# A helical minibinder for a Neptunitalea chrysea sorting-domain protein

The target was a secretion system C-terminal sorting domain-containing protein from Neptunitalea chrysea, possibly just one domain of it.

Target sequence: MNISQLHTPINYSSDCALGVDVVEGNQTIAVYPNPTSNFITIDTPMDIDYIELYDLTGRKLNTFYTGFEKLPLDCAKGTYLLKMYASVLETKKVVVR

Starting binder, 85 residues: SSSSDAEEAMIDALQILASVKSKKELEKKKGEIVKLVSKLPKEQKKETVKAVVNIKKNNEEDFKKEGLDDADELIKKLEKLAAES

A model of the two together, with the target as the first chain:
Amino acid sequence: MNISQLHTPINYSSDCALGVDVVEGNQTIAVYPNPTSNFITIDTPMDIDYIELYDLTGRKLNTFYTGFEKLPLDCAKGTYLLKMYASVLETKKVVVR
Amino acid sequence: SSSSDAEEAMIDALQILASVKSKKELEKKKGEIVKLVSKLPKEQKKETVKAVVNIKKNNEEDFKKEGLDDADELIKKLEKLAAES
Repeated sequence: MNISQLHTPINYSSDCALGVDVVEGNQTIAVYPNPTSNFITIDTPMDIDYIELYDLTGRKLNTFYTGFEKLPLDCAKGTYLLKMYASVLETKKVVVR
Repeated sequence: SSSSDAEEAMIDALQILASVKSKKELEKKKGEIVKLVSKLPKEQKKETVKAVVNIKKNNEEDFKKEGLDDADELIKKLEKLAAES
């Protein structure tokens, strides 16, 4: 048996598995679950001013000013863009299943 | 699978545009947006151009002073790519 040709195991950092995106330095906004069936949580130490939801035709479907712990998307299955205005601007792809 | 790859490229292009917050950042990113759109089939190029126009329109206050000219030039370039397909 000759398994020496399989030299290195895949080494993953668990820190990267948390689904946290870092945009422009030290800002971190996590959005989960993604995919979702109806609700998402916006998890960040930053104060969120508001969040805009866009479909892929570029139309703004909604603007949210509160309720970021459990944000109802109430939209058809598909892919959407979530534009989050905080101390930074961050945009995240969200999939509704 | 090539239609799935095309949809992903379209989404990436729109996400990049929606994330831009200054003229300087748009200058850096518009080449990448054009590259992603150039790979799309003709109908998806057209759909992407429409989406870019809508995103610009909804963000005009953010673009109002300096960014509008660069966004208009990006739109013209994307329209040309879509027409040439």

The site combined a strand surface, including target Leu81, Lys83, Thr91 and Lys93, with the loop from Leu56 to Lys60. Binder helices 1 and 3 lay against it. All structures and binding changes here were computed, and none was checked by experiment. Each trial was built on, and compared with, the best design so far, called the reference.

## Trial 1: K21A+A51P

Binder Lys21 rested on target Leu89, and Ala51, in helix 3, on target Thr57. The variant was predicted to bind far worse, with no reliable pose. Proline lacks an amide hydrogen and may have disrupted the helix.

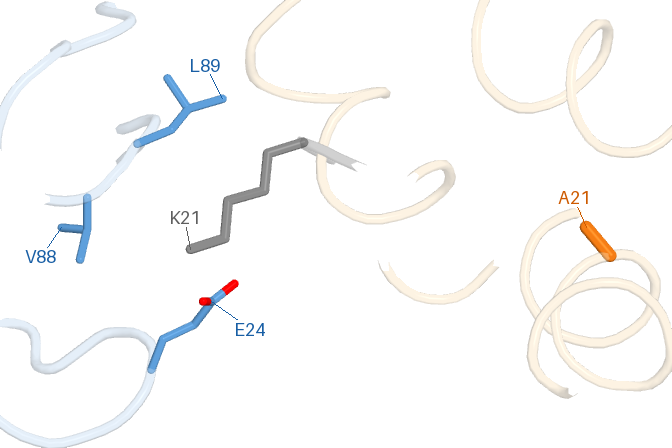
K21A overlaid on the reference pose near target Val88 and Leu89, with the old side chain gray, the new orange and target residues blue. These views use one predicted model apiece and draw its polar contacts as dashes; the text follows the consensus of the predictions, so the two can differ.

## Trial 2: L14I+N54Y

Binder Leu14 packed against target Leu56, while Asn54 hydrogen-bonded to the target's Thr57 backbone and touched Gly58. Predicted binding was much worse, and the placement uncertain. Tyrosine may be too bulky beside this loop, or isoleucine's branching may fit poorly.

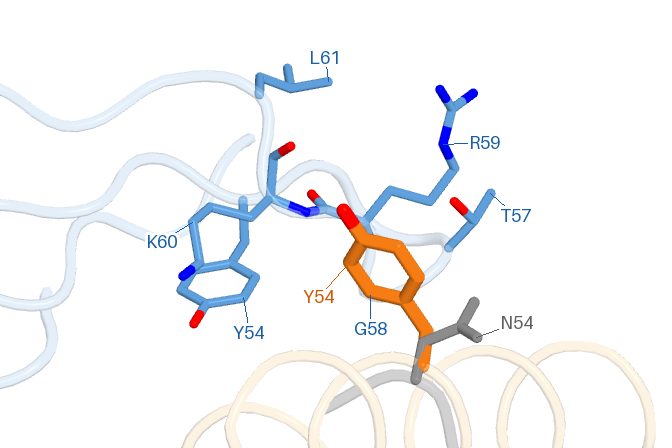
N54Y overlaid on the reference pose beside target Thr57, Gly58 and Arg59.

## Trial 3: S19F+K50H+A51P

Binder Ser19 hydrogen-bonded to target Thr91; Lys50 grazed target Thr57, and Ala51 sat against it. This combination was predicted to bind far worse and found no convincing pose. Proline was again a suspect, although phenylalanine also removed a hydrogen-bonding hydroxyl.

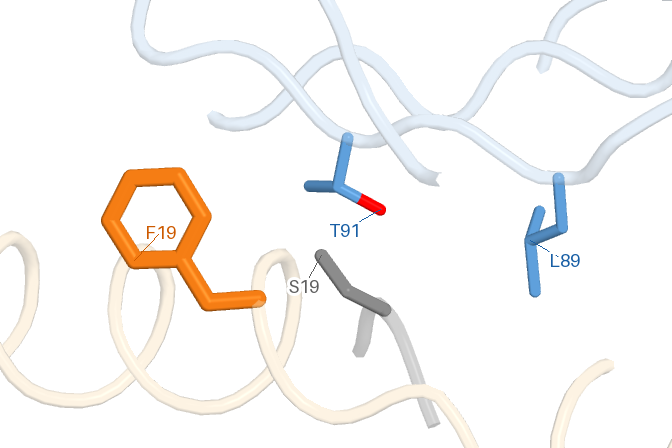
S19F overlaid on the reference pose near target Leu89 and Thr91.

## Trial 4: A18I+S19G

In helix 1, binder Ala18 touched target Thr91 and hydrogen-bonded through its backbone to Lys83 and Thr91; binder Ser19 also bonded to Thr91. The pair was predicted to bind better and became the reference.

Ile18 packed against target Leu81, Lys83 and Thr91, keeping the backbone bond to Lys83, while Gly19 made only glancing contact. Binder Gln15 gained a hydrogen bond to target Thr91, and binder Asn59 lost one to target Tyr85. Broader nonpolar contact plausibly outweighed the lost bonds, though the mutations were not separated.

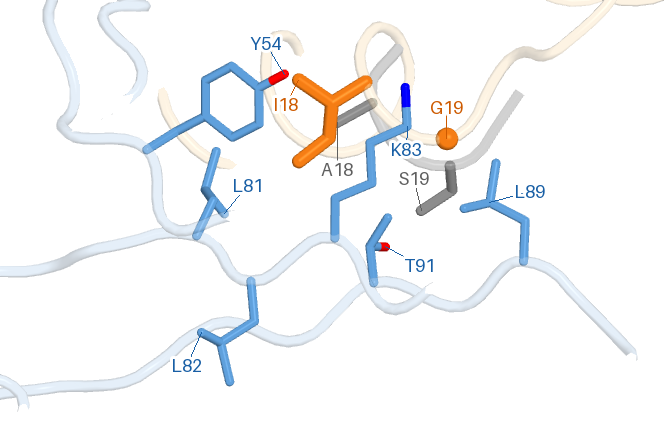
A18I+S19G against target Leu81, Lys83, Leu89 and Thr91.

## Trial 5: Q15N+I18A

Binder Gln15 lay across target Leu81 and Thr91, bonding to the latter, and Ile18 covered both plus Lys83. Shortening them gave far worse predicted binding and no dependable pose. Together they probably left this strand patch underfilled.

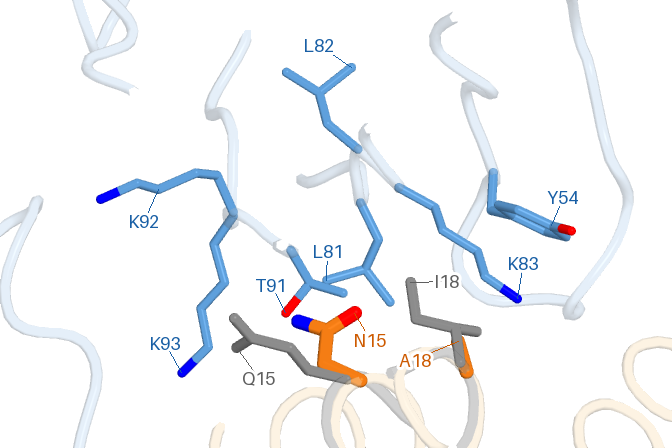
Q15N+I18A overlaid on the reference pose at target Leu81, Lys83 and Thr91.

## Trial 6: I18A+K50E

Binder Ile18 covered the strand patch, whereas Lys50 only brushed target Thr57. The variant was predicted to bind worse. Ala18 retained just its backbone bond to target Lys83, and Glu50 stayed peripheral. Binder Gln15 lost its bond to target Thr91, while binder Asn59 recovered its bond to target Tyr85. Lost packing seemed the likelier cause.

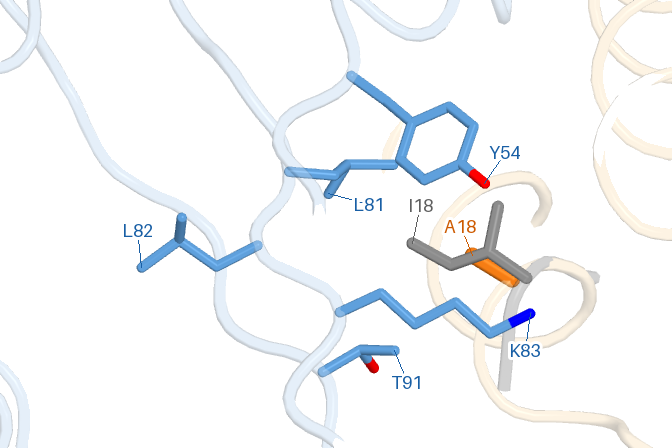
I18A beside target Leu81, Lys83 and Thr91.

## Trial 7: E8H+A51I

Binder Glu8 formed a salt bridge with target Lys93, and Ala51 touched target Thr57. Predicted binding fell sharply. His8 made no lasting contact. Ile51 still met Thr57, but binder Leu14 and Asn54 lost their packing on target Leu56 and Gly58, respectively. Added bulk may have wedged the loop away, compounding the lost charge pair.

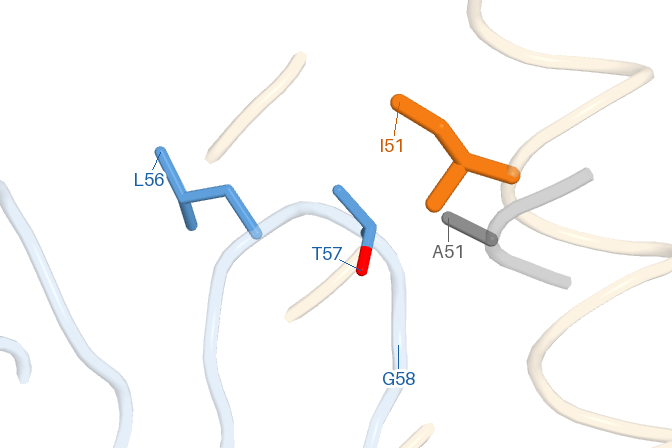
A51I beside target Leu56, Thr57 and Gly58.

## Trial 8: L14H+Q15S

Binder Leu14 contacted target Leu56, and Gln15 spanned target Leu81 and Thr91. The design was predicted to bind much worse, and its placement was unreliable. Histidine is a polar partner for leucine, and serine probably lacked glutamine's reach.

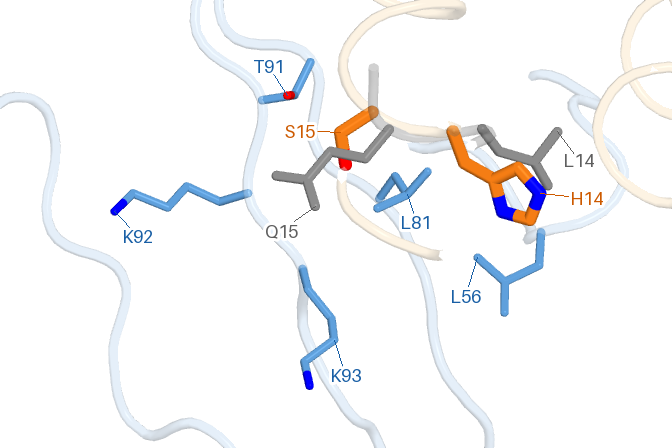
L14H+Q15S near target Leu56, Leu81 and Thr91.

## Trial 9: D12N+V49A

Neither binder Asp12, in helix 1, nor Val49, in helix 3, contacted the target steadily. The variant was predicted to bind better and became the reference. Neither replacement made steady contact either, so the interface did not explain the gain.

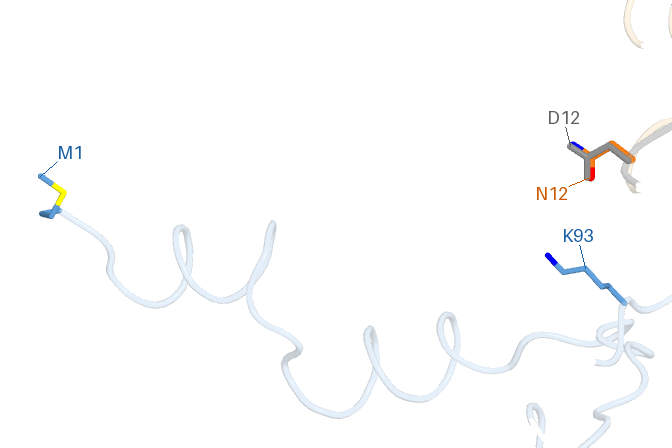
D12N with target Met1 and Lys93.

## Trial 10: I11V+A51T

Binder Ile11 nestled among target Leu56, Thr79 and Lys93, and Ala51 adjoined target Thr57. Predicted binding worsened. Val11 kept all three partners, Thr51 added a hydrogen bond to the target's Leu56 backbone, and binder Asn12 gained one to target Lys93. The extra bonds did not account for a decline; valine may have filled less space, or threonine crowded the loop.

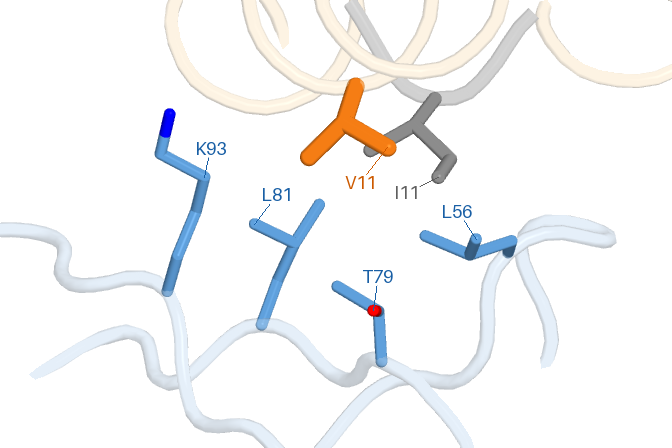
I11V among target Leu56, Thr79, Leu81 and Lys93.

## Trial 11: K50E+N58D

Binder Lys50 and Asn58 skimmed target Thr57 and Arg59, respectively. The pair was predicted to bind about as well as the reference, which stayed. Asp58 packed against target Lys60 and made hydrogen bonds involving the backbones, and binder Asn54 reached target Arg59. Glu50 remained marginal, and its apparent tolerance here pointed toward I18A as the cost in trial 6.

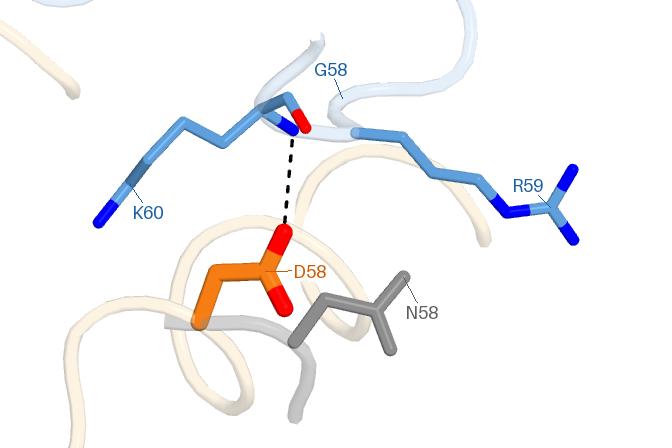
N58D beside target Gly58, Arg59 and Lys60.

## Trial 12: L14M+Q15N+I18A

Binder Leu14 met target Leu56, while Gln15 and Ile18 shared target Leu81 and Thr91. Far worse binding was predicted, without a trustworthy pose. Q15N+I18A had behaved similarly in trial 5, so little could be learned about methionine.

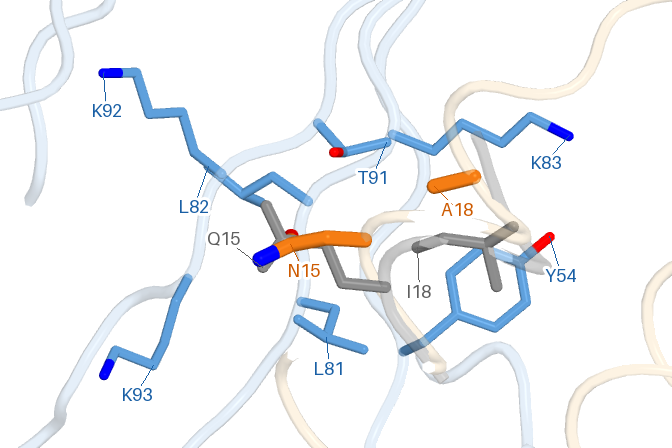
Q15N+I18A overlaid on the reference pose near target Leu81, Lys83 and Thr91.

## Trial 13: Q15I+A51I

Binder Gln15 both packed and hydrogen-bonded on the strands, and Ala51 abutted target Thr57. The variant was predicted to bind far worse. Both isoleucines kept the old packing partners, but Ile15 could not bond to target Thr91. Binder Ile18 lost its packing on Thr91, and binder Asn54 on target Gly58. That last loss echoed trial 7, again suggesting crowding by Ile51.

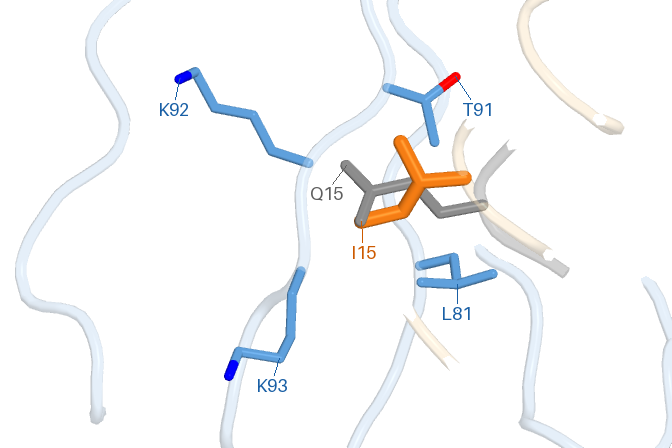
Q15I against target Leu81 and Thr91.

## Trial 14: I18D+V20H+K21M

Binder Ile18 occupied the strand patch; in the following loop, Val20 had no steady partner and Lys21 touched target Leu89. Predicted binding dropped steeply, and the pose shifted.

Asp18 moved to Leu89, His20 grazed it, and Met21 lost contact. Binder Ile11 traded its usual partners for target Leu81, while binder Glu7 took up target Leu56 and Lys93. A carboxylate probably could not settle on isoleucine's nonpolar patch.

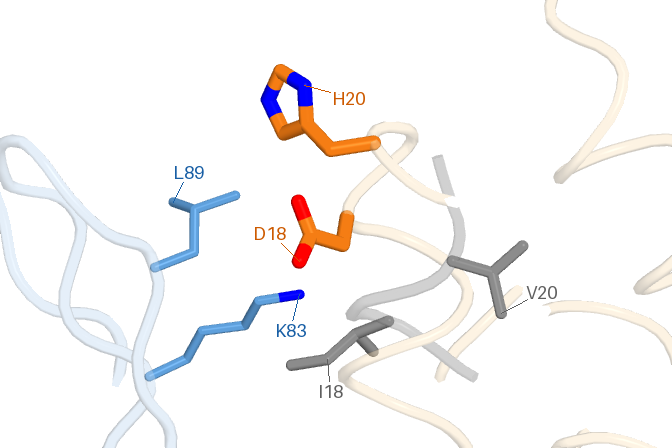
I18D+V20H near target Lys83 and Leu89, with the old binder overlaid on the new pose.

## Trial 15: L26F+E47A+L68I

Binder Leu26 in helix 2, Glu47 in helix 3 and Leu68 in a loop all lacked steady target contacts. This set was predicted to bind better and became the reference. The replacements also stayed off the target, but binder Met10 regained a contact with target Leu56 seen in the starting design. Repacking within the binder might have helped, though no single mutation could be credited.

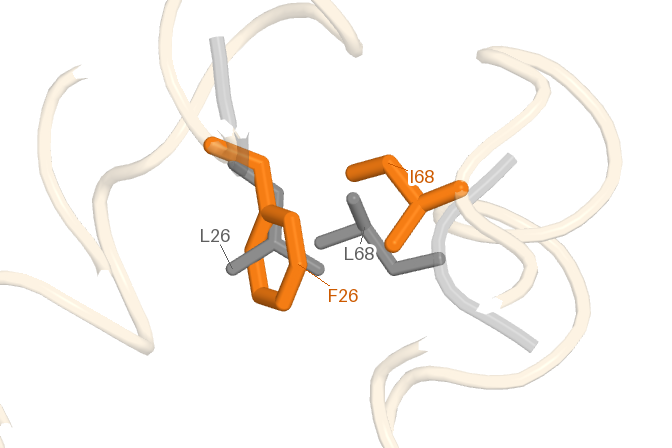
L26F+L68I, with no target residue close enough to draw.

## Trial 16: I11F+A51T

Binder Ile11 sat between target Leu56, Thr79 and Lys93, with Ala51 against target Thr57. The result was much worse predicted binding. Phe11 additionally reached target Tyr80 and Leu81, and Thr51 kept Thr57. Binder Glu7 and Ile18 gained contacts, but binder Met10 left target Leu56 and binder Ile55 left target Gly58. The larger side chains may have loosened the fit around the loop.

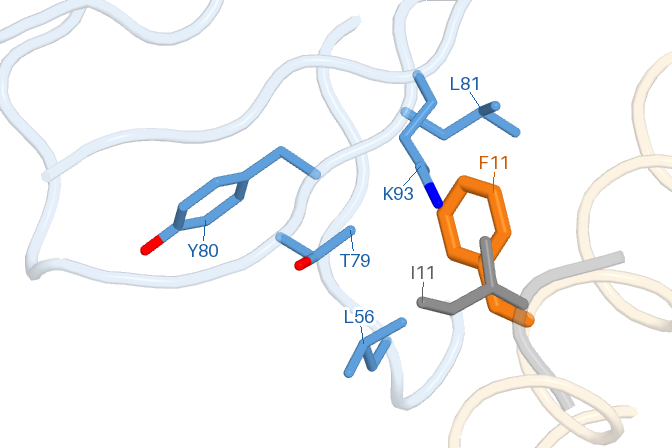
I11F among target Leu56, Thr79, Tyr80, Leu81 and Lys93.

## Trial 17: L14R+Q15E

Binder Leu14 leaned on target Leu56, and Gln15 hydrogen-bonded to target Thr91. The charged pair was predicted to bind far worse. Arg14 still touched Leu56 and bonded to its backbone, but binder Met10 lost that partner. Glu15 kept its packing without the Thr91 bond. Partly burying two charges was probably costly.

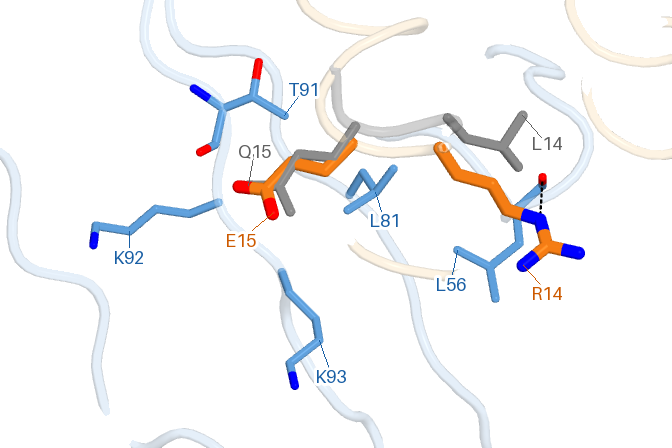
L14R+Q15E near target Leu56, Leu81 and Thr91.

## The final design

The best design came from trial 15 and carried D12N+A18I+S19G+L26F+E47A+V49A+L68I. It was predicted to bind far better than the start, with a confidently modelled interface.

Final sequence: SSSSDAEEAMINALQILIGVKSKKEFEKKKGEIVKLVSKLPKEQKKATAKAVVNIKKNNEEDFKKEGIDDADELIKKLEKLAAES

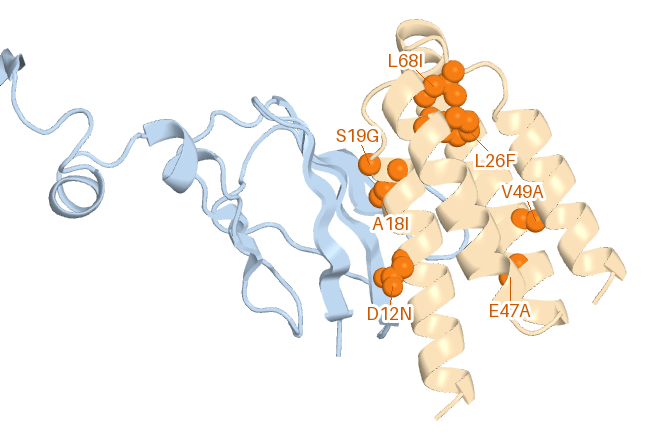
The final complex, with the target pale blue, the binder pale orange and side chains differing from the start as orange spheres.

## What this target wants

On helix 1, the predictions favored nonpolar side chains around target Leu56, namely binder Met10, Ile11 and Leu14. On the strands they favored binder Ile18 over target Leu81, Lys83 and Thr91, beside a Gln15 long enough to pack and hydrogen-bond.

On helix 3, they favored a small Ala51 against target Thr57, with binder Asn54, Ile55 and Asn58 following the loop. In the final model, binder Asn59 hydrogen-bonded to target Tyr54 and Lys83, and binder Asp62 paired with Lys83 and bonded to Tyr85; neither was mutated.

Designs fared worse in the predictions with proline or branched residues at binder position 51, charge at 14, 15 or 18, shorter side chains at 15 or 18, or a resized residue at 11. These mutations always came in combinations, so individual blame remains an inference. Extra contacts alone did not ensure better predicted binding, and changes away from the interface were worth exploring.